The target is the TfoX N-terminal domain-containing protein from Actinomycetes.

Target sequence: MAYDEVLADRAWERLEADGVTAKKMFGAIIFLFQGNTLACIYEEGLMVRVGPEGMDEALAKTGARPYVFRGKEQKSWVVIDEETLDDDVLDFWLRFAMEITAGLPPK

Starting minibinder sequence: GEEDRWVELRGTGFDLEEFRIVAQFAVRAYLPDFSPAQVDQVVERLKRYFSEHQPVVTEAEFLRAMRAAAREVQ

Folding the sequences together gives this model.
């Protein structure tokens, strides 16, 4: 199993009423708003869009780390430790990501 | 730059950053014996392939391209 289905169901419950769509892609679940990816659920947990200007605020939160690719921290995305994701924390991250993603042009 | 080019995935409208994220997780799942550096090299090859061809990407198409890239990385 490539992603946490329970976490994915919890995230979907919080997002579906807001016009978010979910797609299963290559061992991950991807949530989109107006065609823009706001979050991804994968084997190691939750990744959320925080945007370049949201990075400092996001990284100040317990359990948040930059997404790293080829040794470089990516400026729009954080990874959230799965063990920190009680209901209130999950609500916070999904709302944070939704607010950022809703500011992007629809695709 | 080239990092900003779009790659179409079954009509989803992925940009290259989103492709990298999804592909990295998929490659880790399908190639569990590859090191993180090897995984990222496979992902870079996939990014170039799908950016240049810009196809509708199915799981079968992704896996075929991934296995070809994996042979080149080893």
């Amino acid at each position: 199993m490539a992603y946490d289905e329970v976490l994915a169901d919890r995230a979907w419950e919080r997002l579906e009423a807001d016009g978010v769509t979910a797609k299963k892609m290559f061992g991950a679940i991807i949530f989109l708003f107006q065609g823009n990816t706001l979050a991804c659920i994968y084997e190691e947990g939750l990744m959320v869009r925080v945007g370049p200007e949201g990075m400092d605020e996001a990284l100040a939160k317990t359990g948040a780390r930059p997404y790293v690719f080829r040794g470089k921290e990516q400026k729009s995305w954080v990874v959230i430790d799965e063990e920190t994701l009680d209901d209130d924390v999950l609500d916070f991250w999904l709302r944070f990501a939704m607010e950022i993603t809703a500011g992007l042009p629809p695709k | 730059g080239e990092e900003d080019r779009w790659v179409e995935l079954r009509g989803t409208g992925f940009d290259l950053e989103e492709f990298r994220i999804v592909a990295q997780f998929a490659v880790r799942a399908y190639l569990p014996d590859f090191s993180p550096a090897q995984v990222d090299q496979v992902v870079e090859r996939l990014k170039r392939y799908f950016s240049e061809h810009q196809p509708v990407v199915t799981e079968a198409e992704f896996l075929r391209a991934m296995r070809a890239a994996a042979r080149e990385v080893q």

Every structure and outcome here is computed rather than measured, with each effect judged by comparing predicted interfaces.

Does T58->L reduce the binder's affinity for the target?

Result: Yes, it reduces predicted affinity, so the starting design remains the baseline, the best design so far. T58 lies in a binder loop and only grazes target F26. With leucine there, the complex cannot be modelled reliably, and so faint an original contact does not explain the loss.

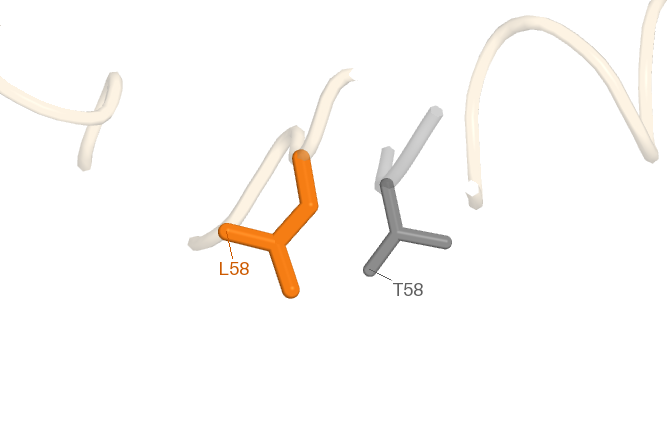
T58->L, with the old side chain gray and the new one orange; target residues, blue in the close-ups, are too distant to appear here. These views use one predicted model apiece and draw its polar contacts as dashes; the text counts only contacts that most of the models share.

If you tried A26->G in the binder, what outcome for binding would you anticipate?

Result: A predicted improvement, and this mutant becomes the baseline. A26, in the binder's first helix, rests against target F26, whereas glycine only brushes it. Glycine usually costs a helix some stability, so the gain suggests that space beside this ring is tight enough for even a methyl group to get in the way.

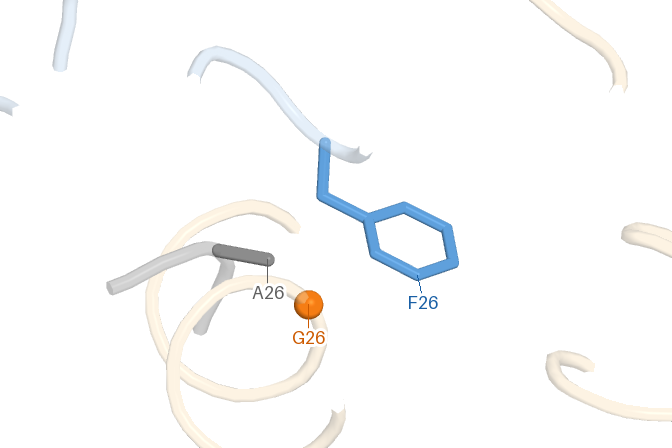
Binder substitution A26->G beside target F26.

Can you tell me whether D15->S tends to improve or spoil binding to the target?

Result: It tends to spoil predicted binding, and the baseline stands. D15, on the binder's second strand, makes glancing contact with target K107, while the serine mutant has no dependable placement. Losing a negative charge near lysine may matter, but that is thin evidence for an essential interaction.

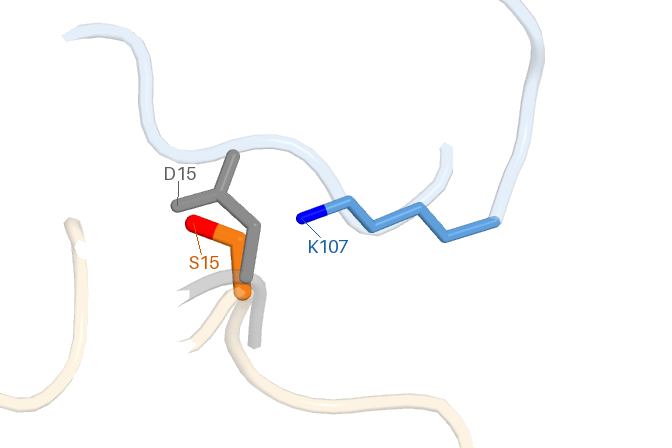
Binder substitution D15->S near target K107.

I'm curious: does E18->L leave the target bound more firmly than the baseline does?

Result: No, far less firmly in the prediction, so glutamate stays. From the binder's first helix, E18 lies against target T37, hydrogen-bonds to its side chain and backbone, and forms salt bridges with target R49 and K107. The mutant's position on the target is uncertain, but a leucine side chain offers neither charge nor hydrogen bonds, which probably accounts for the loss.

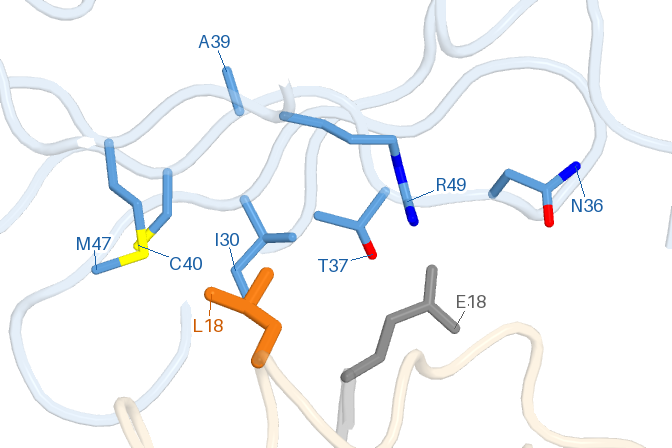
Binder substitution E18->L among target residues including N36, T37, M47 and R49.

Does E17->A reduce the binder's affinity for the target?

Result: Yes, it sharply reduces predicted affinity, and the mutant is set aside. E17, also in the binder's first helix, hydrogen-bonds to target W77 in this baseline. Alanine's methyl group cannot accept a bond from the indole ring, a plausible cause, although the mutant gives no trustworthy complex in which to check it.

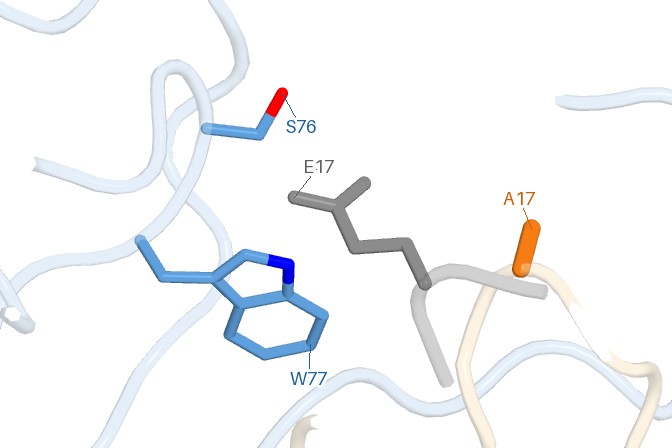
Binder substitution E17->A with target S76 and W77.

What would you anticipate for binding if you tried F25->Y?

Result: A steep predicted decline, so phenylalanine is retained. F25 reaches from the binder's first helix into a largely nonpolar patch formed by target A28, C40, Y42 and M47. The tyrosine mutant cannot be placed with confidence. Its only addition is a hydroxyl, which may crowd the patch or be buried without a hydrogen-bond partner.

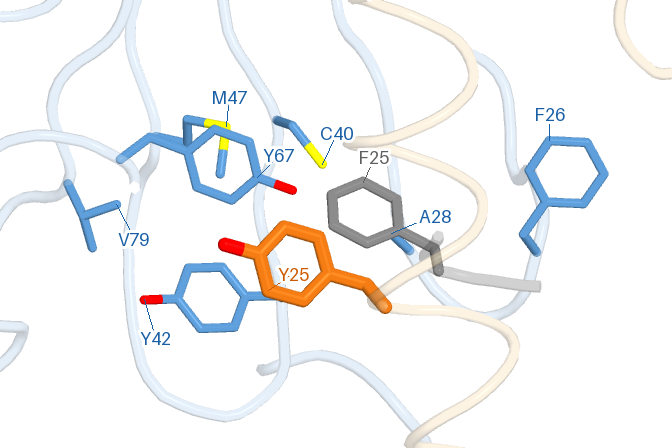
Binder substitution F25->Y among target residues including A28, C40, Y42 and M47.

Would you say R28->V tends to improve or spoil binding?

Result: It tends to spoil modelled binding and is not carried forward. R28, in the binder's first helix, forms a salt bridge with target E44. The mutant's contacts are unresolved, but valine is short and uncharged, so losing that pairing is a likely cause.

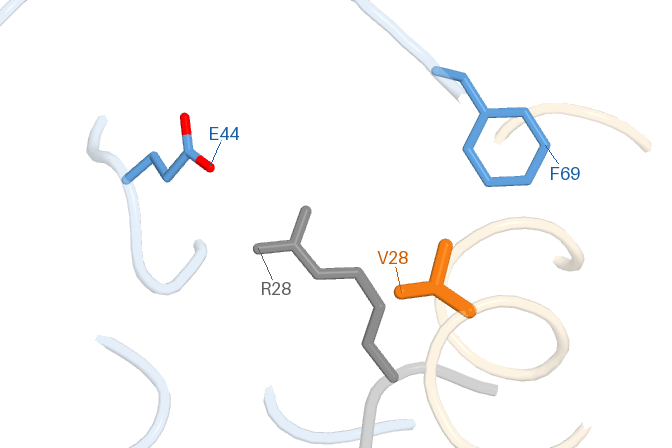
Binder substitution R28->V with target E44 and F69.

I would welcome your view: does R28->Q leave the target bound more firmly than the baseline does?

Result: No, much less firmly, as computed, and arginine remains. Again there is no reliable complex. Glutamine is polar but cannot reproduce the salt bridge to target E44, so both substitutions point to a need for positive charge. The contacts do not explain why glutamine fares worse than valine.

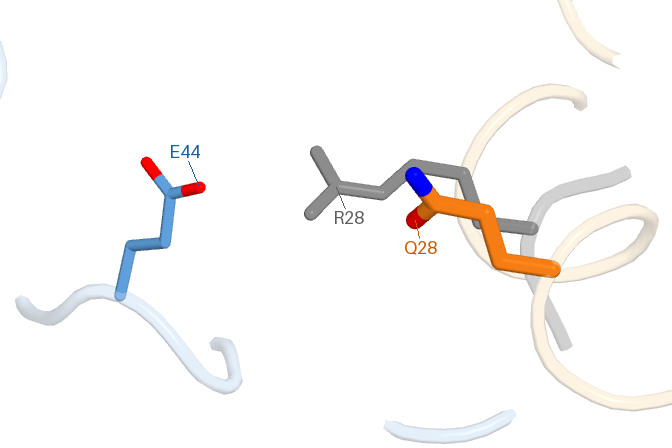
Binder substitution R28->Q with target E44.

Does R20->Q reduce the binder's affinity for the target?

Result: No, it greatly raises predicted affinity, and it joins A26->G in the baseline. In the binder's first helix, R20 leans on target F69 and hydrogen-bonds to target Q74. Glutamine keeps the F69 contact and bonds to target Y67. A shorter, neutral side chain may simply fit beside these aromatic rings more easily than a long, charged one.

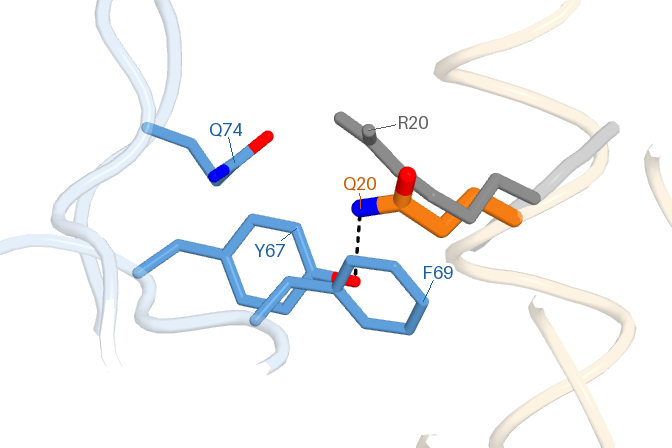
Binder substitution R20->Q with target Y67, F69 and Q74.

If you tried G26->M in the binder, what would you expect of binding?

Result: A large predicted decline, so glycine stays. Methionine presses against target F26, which glycine scarcely reaches, but binder V22 loses its contact with that ring and binder F25 loses target I30. The bulk probably props the first helix away from the target, consistent with glycine also outperforming alanine. One added contact can come at the expense of its neighbours.

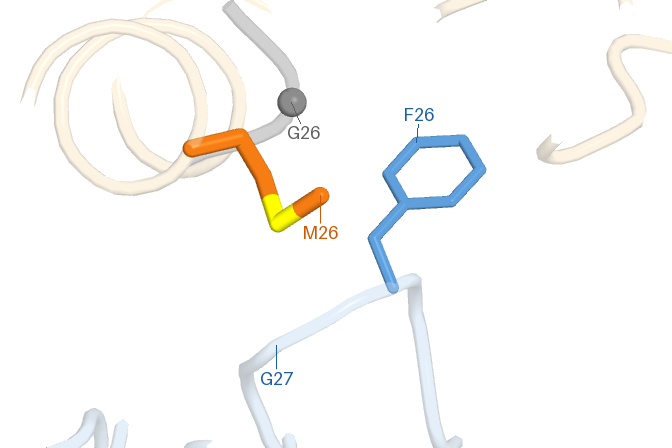
Binder substitution G26->M with target F26 and G27.

Could you tell me whether G13->Q tends to improve or spoil binding?

Result: It tends to improve predicted binding, giving the new baseline G13->Q/R20->Q/A26->G. Either residue, on the binder's second strand, makes a backbone hydrogen bond to target K107. The gains lie nearby: binder R10 now bonds to the backbone of target K24 and rests on target M25, and binder T12 bonds to target K23, although binder F25 loses target I30. Replacing flexible glycine may steady the strand and its adjoining loop.

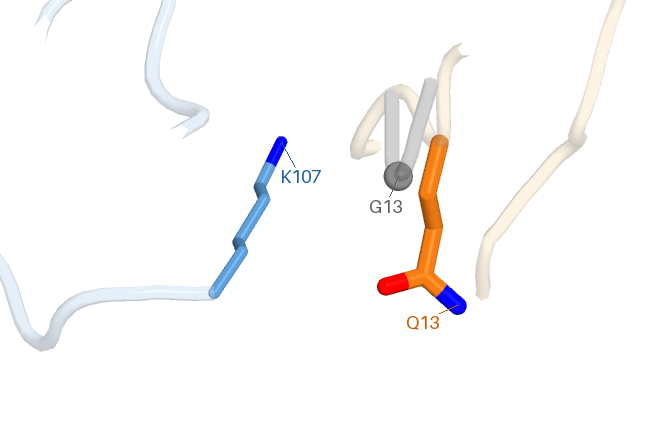
Binder substitution G13->Q beside target K107.

I wonder whether D15->S, made in this new background, leaves the target bound more firmly than the baseline does?

Result: No, about as firmly in the prediction, and aspartate is kept. Binder D15 skims target R49 and K107, and serine skims only K107. Binder F25 regains target I30 while binder L9 loses target M25. The same substitution was harmful earlier, so its effect appears to depend on the rest of the binder.

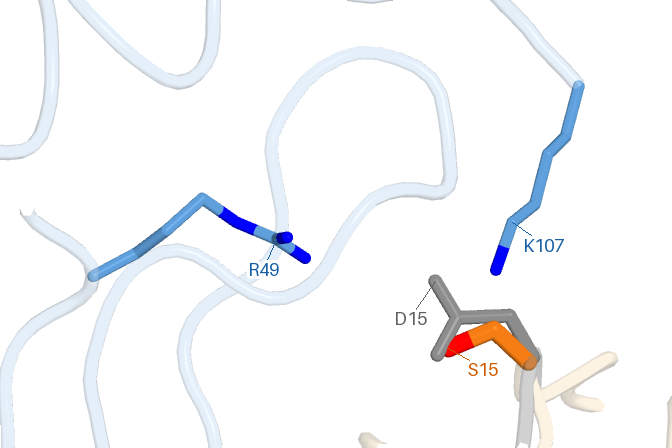
Binder substitution D15->S with target R49 and K107.

Does T12->V reduce the binder's affinity for the target?

Result: No, it leaves predicted affinity about as it is, and the baseline holds. On the binder's second strand, T12 hydrogen-bonds to target K23. Valine, similar in shape but lacking the hydroxyl, settles against target K23 and M25 instead. The nonpolar contact seems to make up for the lost bond.

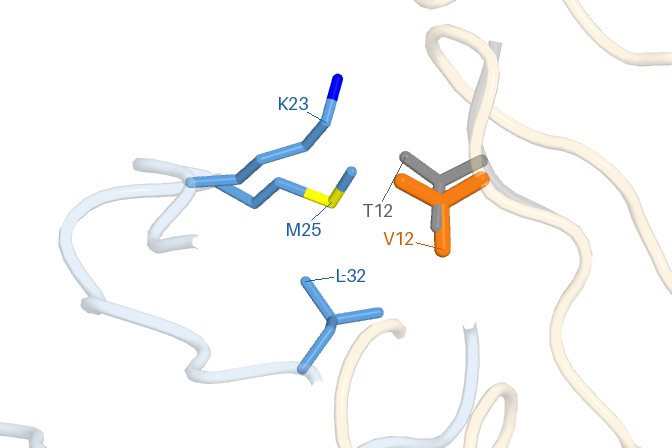
Binder substitution T12->V with target K23, M25 and L32.

Suppose you tried V43->I: what outcome for binding would you anticipate?

Result: Essentially no predicted change, so valine stays. Both side chains reach from the binder's second helix to target F69. Binder Q24 loses its hydrogen bond to target Y67 and binder Y30 its contact with target F26, without an evident net cost. Either branched, nonpolar residue appears adequate here.

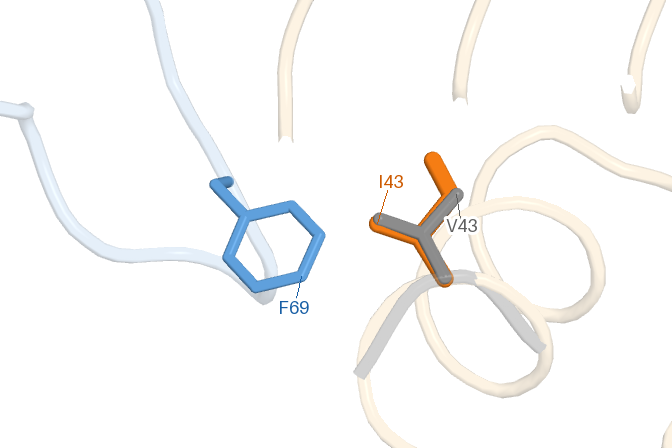
Binder substitution V43->I beside target F69.

Do you think W6->T tends to improve or spoil binding?

Result: It seems to do neither in the prediction, and it is not adopted. At this position on the binder's first strand, neither tryptophan nor threonine touches the target consistently. That is probably why so large a change in size passes unnoticed at the interface.

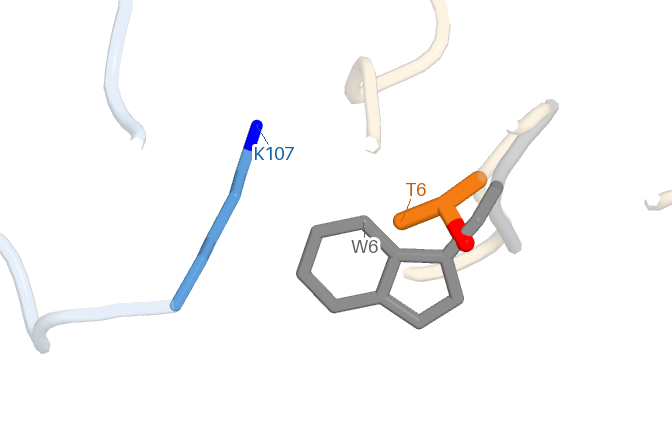
Binder substitution W6->T with target K107.

I'm curious what you make of Q20->V: does it leave the target bound more firmly than the baseline does?

Result: No, about as firmly, as modelled, so glutamine remains. In this baseline, binder Q20 hydrogen-bonds to target Y67 and Q74 and lies against target F69. Valine gives up the bonds but nestles against both aromatic rings. This suggests that a compact fit matters more here than hydrogen bonding does.

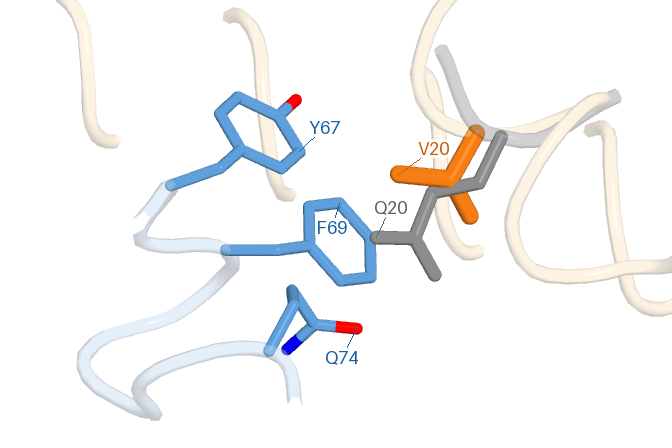
Binder substitution Q20->V with target Y67, F69 and Q74.

Does Q20->W reduce the binder's affinity for the target?

Result: Yes, it greatly reduces predicted affinity, and the baseline is unchanged. Tryptophan keeps contact with target F69 but loses the bonds to target Y67 and Q74 and, unlike valine, does not settle against Y67. Binder L9 and V22 also lose target M25 and I30, respectively. Gains between binder E17, F25 and R28 and target W77, I30 and E44, in that order, do not compensate. The bulky ring may shift the binder, in keeping with arginine's poor showing here.

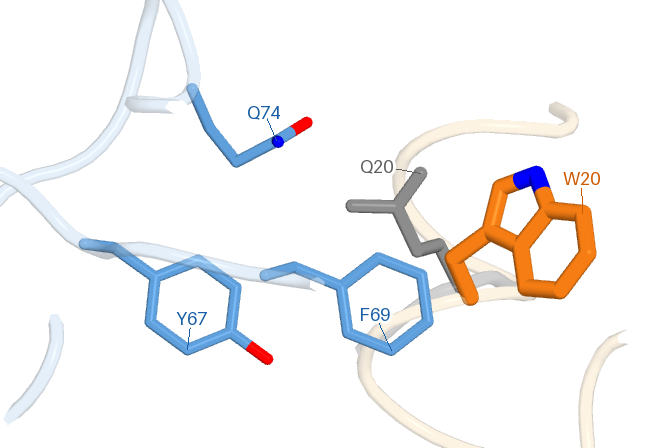
Binder substitution Q20->W with target Y67, F69 and Q74.

If you tried D15->Q in the binder, what outcome for binding would you anticipate?

Result: Essentially no change in computed binding, so aspartate stays. Glutamine lies more fully against target K107 than aspartate does, and binder F25 regains target I30, but no benefit follows. Together with the serine result on this baseline, this suggests that the charge at position 15 is dispensable in this background.

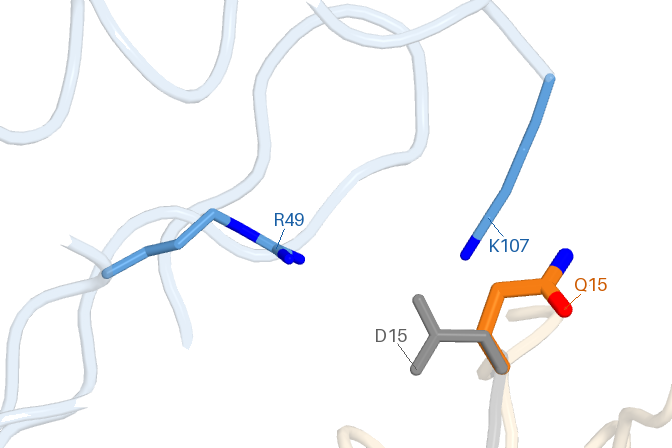
Binder substitution D15->Q with target R49 and K107.

The best design overall is G13->Q/R20->Q/A26->G. Its interface is modelled with confidence, and it is predicted to bind far better than the starting design.

Final sequence: GEEDRWVELRGTQFDLEEFQIVAQFGVRAYLPDFSPAQVDQVVERLKRYFSEHQPVVTEAEFLRAMRAAAREVQ

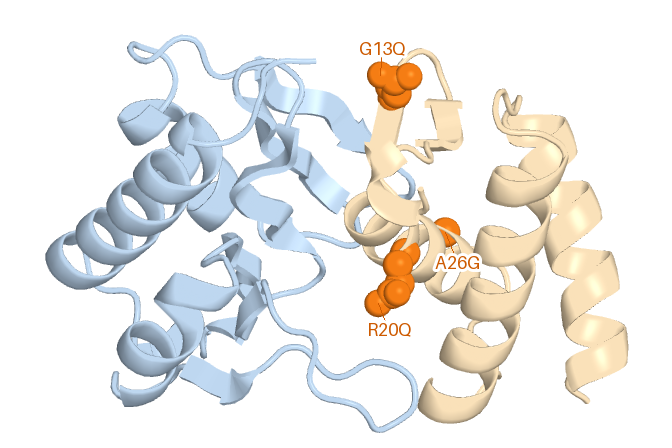
The whole final complex, with the target pale blue, the binder pale orange and the side chains that differ from the start as orange spheres.

What, then, does this target want from a binder? The predictions favor a first helix that combines charged anchors with closely fitted nonpolar side chains. Binder position 18 calls for glutamate, facing target T37, R49 and K107, and position 25 for phenylalanine, against target A28, C40, Y42 and M47. Arginine is favored at binder position 28, where it pairs with target E44 or, in the final complex, target E43. Binder E17 is also worth keeping, although its bond to target W77 is absent from the final model. Elsewhere on that helix, less bulk is better: glycine at 26 beside target F26, and glutamine or valine at 20 beside target Y67 and F69.

Around this core, the predictions favor glutamine over glycine at binder position 13, and accept threonine or valine at 12 and valine or isoleucine at 43. Binder positions 6 and 15 tolerate the substitutions tried in the final background. Other contacts appear in the model but are untested: binder I21 and V22 cover nonpolar target surface, binder D40 and E44 meet target F69 and R70, and binder Y30, E59 and F62 gather around target F26.

The predictions argue against removing the charges at binder positions 17, 18 and 28, adding a hydroxyl at 25, or putting a large side chain at 20 or 26, where added bulk can cost contacts elsewhere in the interface.